# Fitting a minibinder to adenylyl-sulfate kinase

An arginine, long and positively charged, sits on a helix of bacterial adenylyl-sulfate kinase, with histidines and leucines in the turns that follow. This patch of the target faces a 71-residue minibinder built around three helices.

Target: MIIWLIGLSGAGKSTVGRIVAERLRQNCRNLVYLDGDDLREVWGDSPGHTIEGRALNAQRISHLCHLLDSQGIHAVTAILSIFPEWQAWNRAYFSRYFEIYFDVPLETVEARDPKGIYAAARAGREKNVVGIDIPFTPPLNADLILQPPEVLEPVDAIANRILDALPSLEMAE

Starting binder: RKITNEELVKQMNLESDEDMQKVMKMIIKMEFKVMKSDIDPEIKEKTRKGLLEIYDLVMKKYIKKKKEEKQ

Computed backbone of the complex, before any changes:
Amino acid sequence: MIIWLIGLSGAGKSTVGRIVAERLRQNCRNLVYLDGDDLREVWGDSPGHTIEGRALNAQRISHLCHLLDSQGIHAVTAILSIFPEWQAWNRAYFSRYFEIYFDVPLETVEARDPKGIYAAARAGREKNVVGIDIPFTPPLNADLILQPPEVLEPVDAIANRILDALPSLEMAE
Amino acid sequence: RKITNEELVKQMNLESDEDMQKVMKMIIKMEFKVMKSDIDPEIKEKTRKGLLEIYDLVMKKYIKKKKEEKQ
């Protein structure tokens, strides 16, 4: 199963995703966690990526996740996803796909700004920031939507909500 | 749905040297994540072989492009 956490940078996807992956791994060894922070030097979650470059990266990540899925490896991914065509491709090509939308308001992620990305974009020091110069398109077919106030709860509580909503990682034969 | 590794590489739309190098680095990082995990050894090895097949297809495309640029 491929589990994809979707939302703006600063929404808490990586922090929650790591907790979810660690708890799932207690009962399932064939699981990896993926985010842009782990792979920054390769493809990065950097604000300098154009929308065209982000679309190519979205395609490449979806294809590599398909390989993992085909081998029976589960993945929790918090890599930024903004392209409906790749979200639809994931749902069509993965054996099981569970999509979680972190509906955190732009104002809230700007106030958090853990990487300083929104402040730099507002000051004109950065371009191609999703939510500022690149539109964020909410996923319309997410399997779980986390909205305020739930999406603003402590990270352990959010992780528990996700774990309660997830189907079993065991595959039907 | 199932898709072959050859078809995956075609769909990656790899036109520039930077794109090909980036995908090869993505594959190396993915392999490292899989091999460092406690995933079942048989599944690790099968997955490593699949990732190396994609890597080799991208590398062949890169080498072909470089030969054509020298001509």
């Amino acid at each position: 199963m491929i589990i994809w956490l979707i939302g703006l940078s600063g929404a808490g996807k990586s922090t929650v995703g790591r907790i979810v992956a660690e708890r799932l791994r207690q009962n399932c060894r064939n699981l990896v966690y993926l985010d842009g922070d782990d792979l920054r030097e390769v493809w990065g979650d950097s604000p300098g990526h154009t929308i065209e470059g982000r679309a190519l990266n979205a395609q490449r990540i979806s294809h590599l996740c398909h390989l993992l899925d085909s081998q029976g490896i589960h993945a929790v991914t918090a890599i930024l996803s903004i392209f409906p065509e790749w979200q639809a491709w994931n749902r069509a090509y993965f054996s099981r796909y569970f999509e979680i939308y972190f509906d955190v308001p732009l104002e809230t992620v700007e106030a958090r700004d853990p990487k300083g990305i929104y402040a730099a974009a507002r000051a004109g020091r950065e371009k191609n920031v999703v939510g500022i110069d690149i539109p964020f398109t909410p996923p319309l077919n997410a399997d779980l939507i986390l909205q305020p106030p739930e999406v603003l709860e402590p990270v352990d509580a959010i992780a528990n909500r996700i774990l309660d909503a997830l189907p079993s990682l065991e595959m039907a034969e | 749905r199932k898709i072959t590794n050859e078809e995956l590489v075609k769909q990656m739309n790899l036109e520039s040297d930077e794109d090909m190098q980036k995908v090869m680095k993505m594959i190396i990082k993915m392999e490292f994540k899989v091999m460092k995990s406690d995933i079942d050894p048989e599944i690790k090895e099968k997955t490593r072989k699949g990732l190396l097949e994609i890597y080799d297809l991208v590398m062949k495309k890169y080498i072909k492009k470089k030969k054509e640029e020298k001509q």

Every structure and binding outcome here is computed, and nothing is measured. Each round makes replacements in the incumbent, the best binder so far, and compares the result with it.

## Round 1: N5→L

Would you keep N5→L or drop it?

Prediction: Drop it; binding suffers badly. N5, in the binder's first helix, only grazes target L67. Leucine might seem a natural partner there, yet the variant has no reliable placement on the target. So faint a contact does not explain the loss.

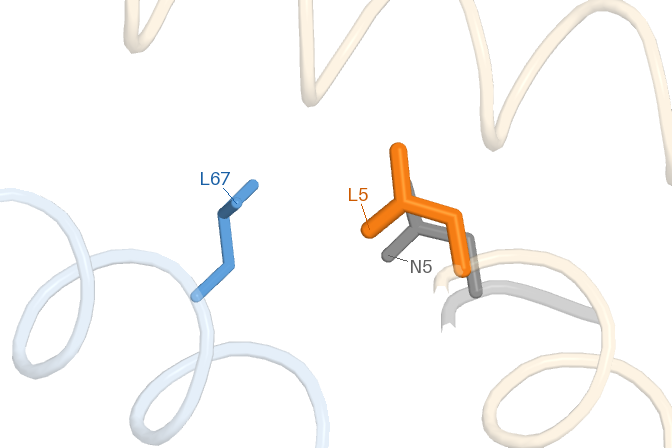
N5→L near target L67, with the old side chain gray, the new one orange and target residues blue. In every panel, a dashed line is a polar contact in that particular model; the text counts only contacts that most of the models share.

## Round 2: D19→S

Is D19→S a stronger binder than the incumbent?

Prediction: No, weaker. D19, in the second helix, lies against target R60 and forms a salt bridge with it. Serine leaves the docking uncertain, plausibly because it is short and uncharged.

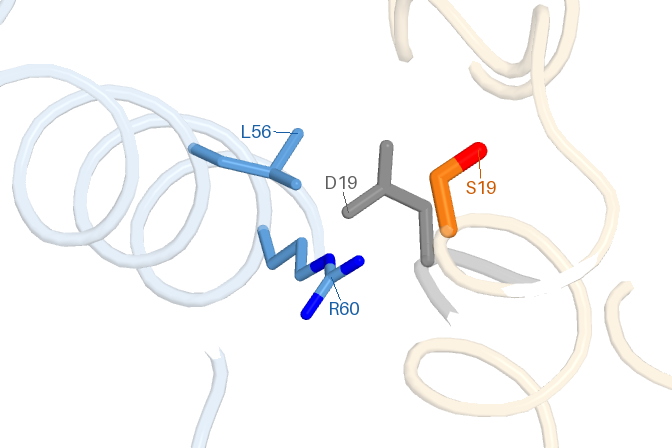
D19→S beside target L56 and R60.

## Round 3: V34→Y

Is V34→Y likely to make the binder stickier?

Prediction: No, likely far less sticky. V34, in the second helix, brushes target L68 and I73. With tyrosine, no dependable complex emerges; the ring may need more room than this spot offers.

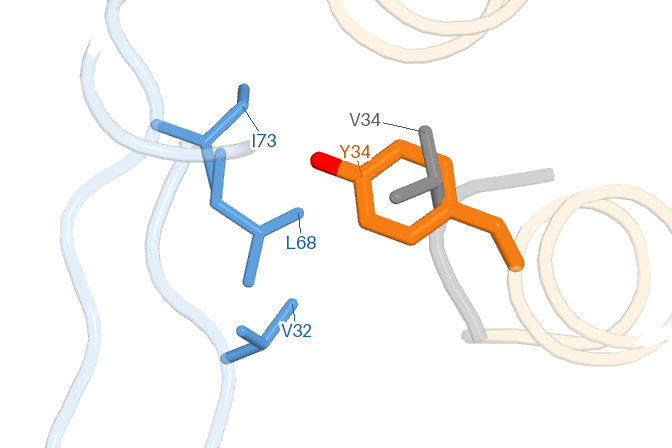
V34→Y with target V32, L68 and I73.

## Round 4: M26→D

Does M26→D leave the target bound more firmly?

Prediction: No, much less firmly. M26 reaches from the second helix to target V42, W43, N57 and R60. The aspartate variant has no convincing fit, suggesting that a short, charged group cannot replace methionine's flexible nonpolar surface.

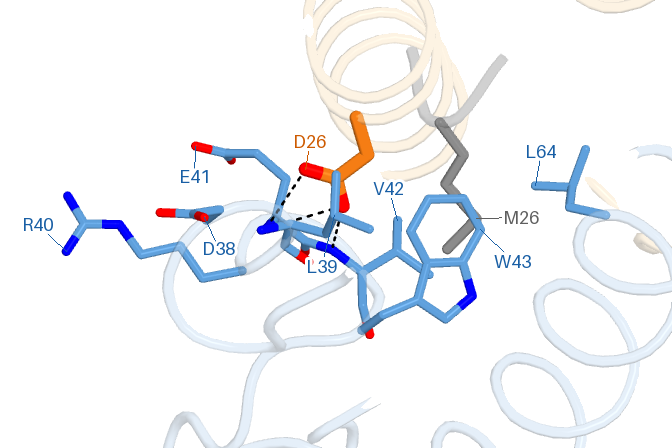
M26→D with target D38 through W43 and L64.

## Round 5: R1→Y and I39→F

Would you keep R1→Y with I39→F, or drop the pair?

Prediction: Drop it; binding suffers greatly. At the binder's tip, R1 makes backbone hydrogen bonds with target H66, A92 and Y93. Binder loop residue I39 rests against target N30 and I73. The variant cannot be placed with confidence, and either new ring could be responsible.

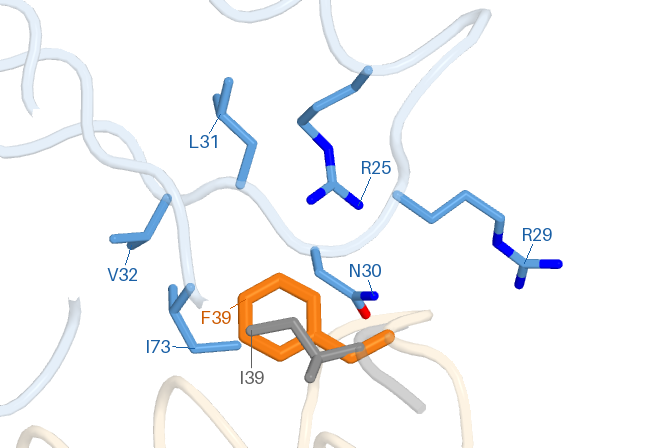
I39→F among target R25, R29, N30, L31, V32 and I73.

## Round 6: K2→Y and K46→R

Do K2→Y and K46→R together make a stronger binder?

Prediction: Yes, stronger. Near the binder's tip, K2 merely skims target H66, whereas Y2 lies against H66, D69 and S70. In the third helix, K46 hardly reaches target Q71, whereas R46 hydrogen-bonds to its side chain and backbone. Binder I3 also takes over from R1 in hydrogen-bonding to H66, and R1 stops leaning on target Y93.

A broad ring and a branched hydrogen-bond donor both seem useful, though their contributions cannot be separated. The pair joins the incumbent.

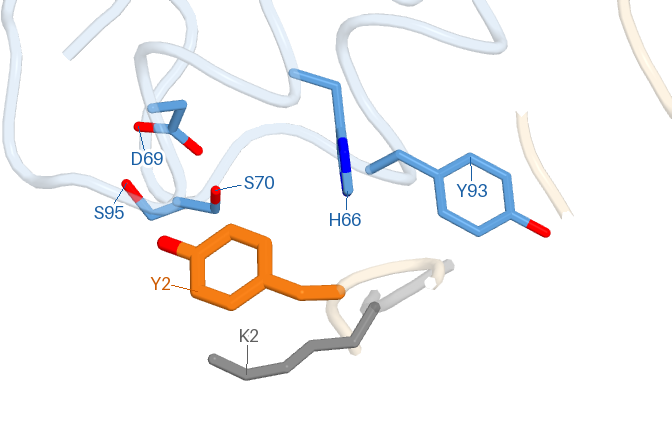
K2→Y with target H66, D69, S70, Y93 and S95.

## Round 7: D40→Y

Is D40→Y likely to add stickiness?

Prediction: No, likely less sticky. Binder loop residue D40 forms a salt bridge with target R29 and hydrogen-bonds to target N30 through side chain and backbone. Tyrosine touches both but retains only the backbone bond, so the lost polar pairing probably matters.

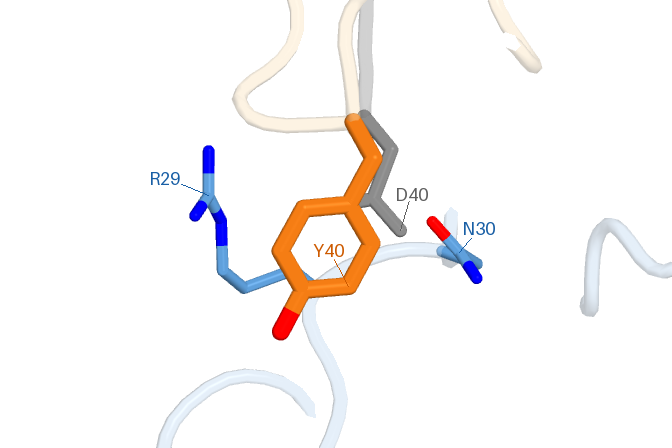
D40→Y beside target R29 and N30.

## Round 8: I3→L

Does I3→L hold the target more firmly than the incumbent does?

Prediction: Yes, more firmly. In the binder's opening loop, both residues nestle against target H66 and Y93 and make a backbone hydrogen bond to H66. Unchanged contacts leave the gain unexplained, though leucine's different branching may fit better. L3 is carried forward.

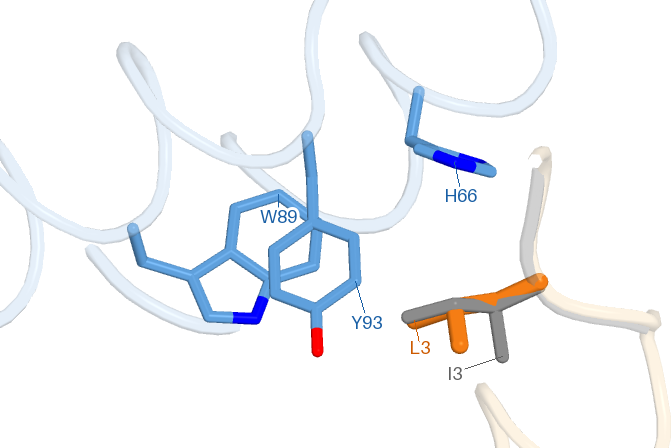
I3→L with target H66, W89 and Y93.

## Round 9: D19→V

Would you keep D19→V or drop it?

Prediction: Drop it; binding falls sharply. Valine gives up the salt bridge to target R60 and finds no lasting contact instead. Together with serine's result, this suggests that the position needs negative charge.

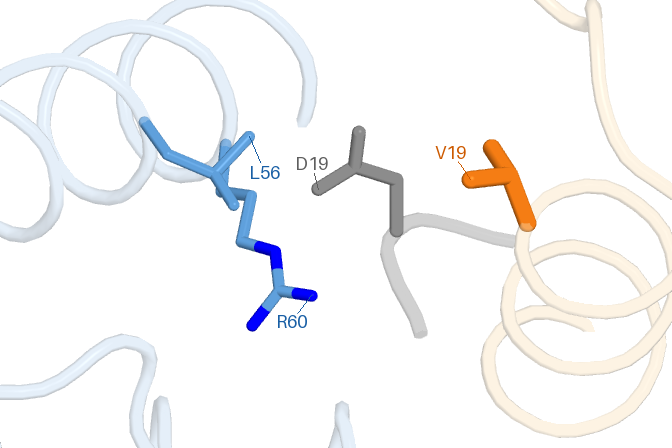
D19→V beside target L56 and R60.

## Round 10: L51→I

Is L51→I a stronger binder than the incumbent?

Prediction: No, far weaker. Both side chains meet target L67 from the third helix, while binder M26 loses touch with target V42. That hardly explains so large a drop; isoleucine's branch near the backbone may disturb helix packing.

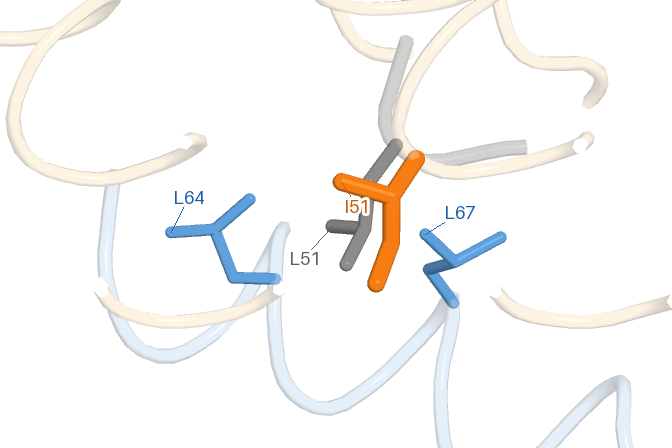
L51→I with target L64 and L67.

## Round 11: G50→M

Is G50→M likely to make the binder stickier?

Prediction: No, likely about the same. G50, in the third helix, scarcely meets target L67. Methionine settles against L67 and Q71, and binder M26 gains target L64, but added contact brings no clear advantage. The incumbent keeps glycine.

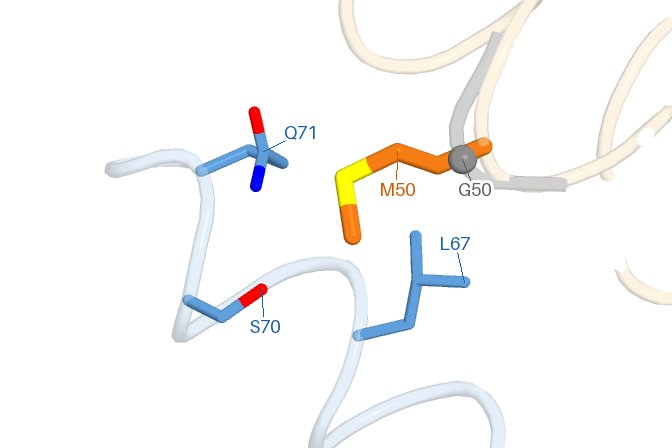
G50→M near target L67, S70 and Q71.

## Round 12: L3→Y

Does L3→Y tighten the hold on the target?

Prediction: No, it loosens it. Tyrosine still touches target H66 and Y93, adds W89 and hydrogen-bonds to Y93, but loses leucine's backbone bond to H66. The bulkier ring may pull the binder's loop out of position.

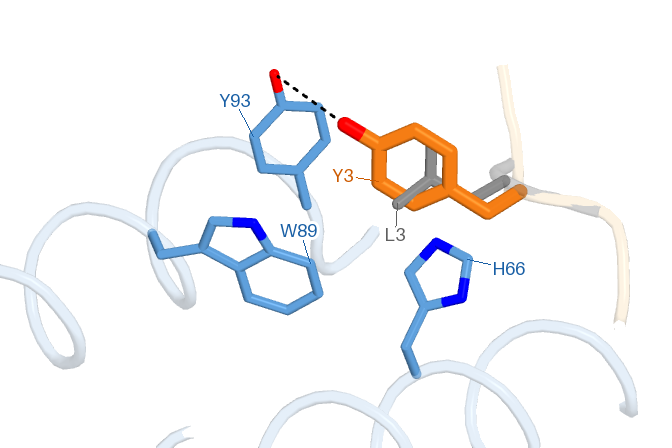
L3→Y with target H66, W89 and Y93.

## Round 13: K22→A

Would you keep K22→A or drop it?

Prediction: Keep it; binding improves. K22, in the second helix, brushes target V42 and H49, while alanine just reaches R60. Binder M26 and I27 both gain contact with target L64, although binder T47 loses target Q71. Removing a long, positive side chain near R60 may let the helix settle closer. A22 joins the incumbent.

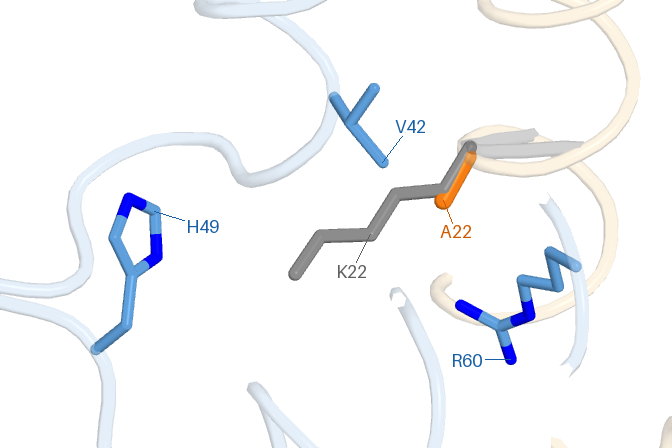
K22→A with target V42, H49 and R60.

## Round 14: M30→R

Is M30→R a stronger binder than the incumbent?

Prediction: No, much weaker. M30 extends from the second helix into target L34, L64 and L68. The arginine variant finds no trustworthy position, probably because burying a charge among leucines is costly.

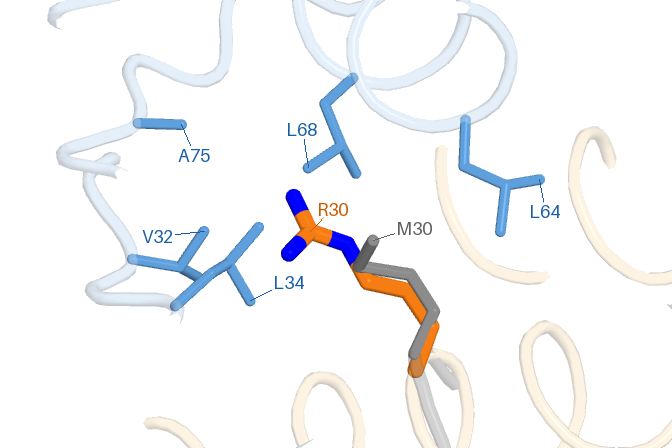
M30→R laid onto the incumbent's pose, with target V32, L34, L64, L68 and A75.

## Round 15: L8→F

Is L8→F likely to add stickiness?

Prediction: No, likely far less sticky. L8, in the first helix, fits against target H63, H66 and W89. Phenylalanine keeps H63 but trades the others for L64. Binder Q11 loses its hydrogen bond to W89, and binder I27 and K33 lose packing, while binder M12 and T47 gain some. The ring appears to shift the wider interface.

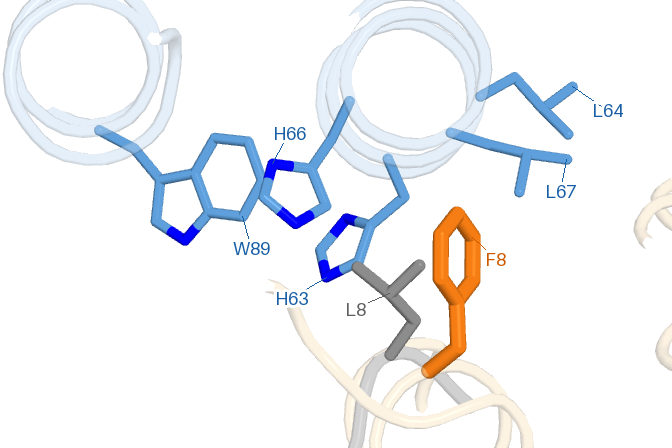
L8→F with target H63, L64, H66, L67 and W89.

## Round 16: A22→D and I39→Q

Do A22→D and I39→Q leave the target bound more firmly?

Prediction: No, far less firmly. Where A22 only grazes target R60, D22 forms a salt bridge with it and hydrogen-bonds to target W43. Q39 keeps isoleucine's partners, target N30 and I73. Binder K29 swaps target L39 for a salt bridge with target D38, and binder V34 closes on I73. These contacts do not explain the loss, and neither replacement can be singled out.

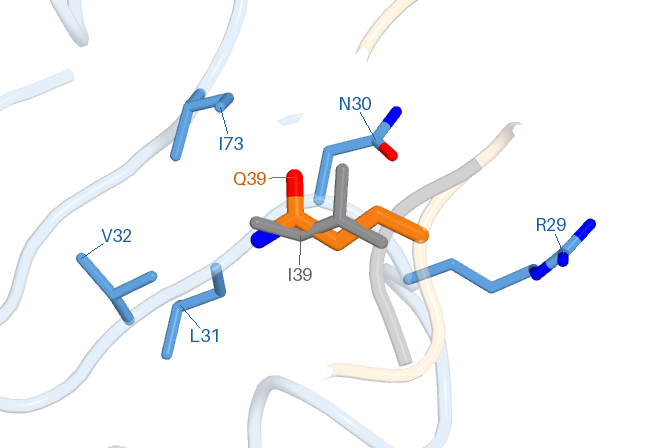
I39→Q with target R29, N30, L31, V32 and I73.

## What this target wants

The best design carries K2→Y, I3→L, K22→A and K46→R. Its modelled interface is confident, and it is predicted to bind far better than the start.

Final binder: RYLTNEELVKQMNLESDEDMQAVMKMIIKMEFKVMKSDIDPEIKERTRKGLLEIYDLVMKKYIKKKKEEKQ

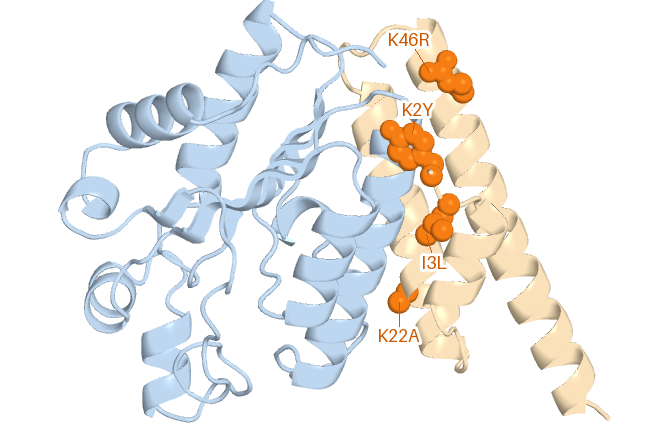
The final complex, with the target pale blue, the binder pale orange and side chains that differ from the start as orange spheres.

The predictions favor a nonpolar center: binder M26, I27 and M30 against target L64, with M30 also reaching L34 and L68, and binder L51 against target L67. Around it, they favor acidic side chains at binder 19 and 40, facing target R60 and R29. Binder K33 pairs with target D38 in the model, though no round tests it.

Near target H66, the preference is for leucine at binder 3 and 8. Tyrosine at binder 2 and arginine at 46 are favored as a pair, and small alanine suits 22.

The predictions argue against charge at binder 26 or 30, rings at 3, 8, 34 or 40, leucine at 5 and isoleucine at 51. Here, side-chain shape and well-placed charge appear to matter more than simply adding contacts.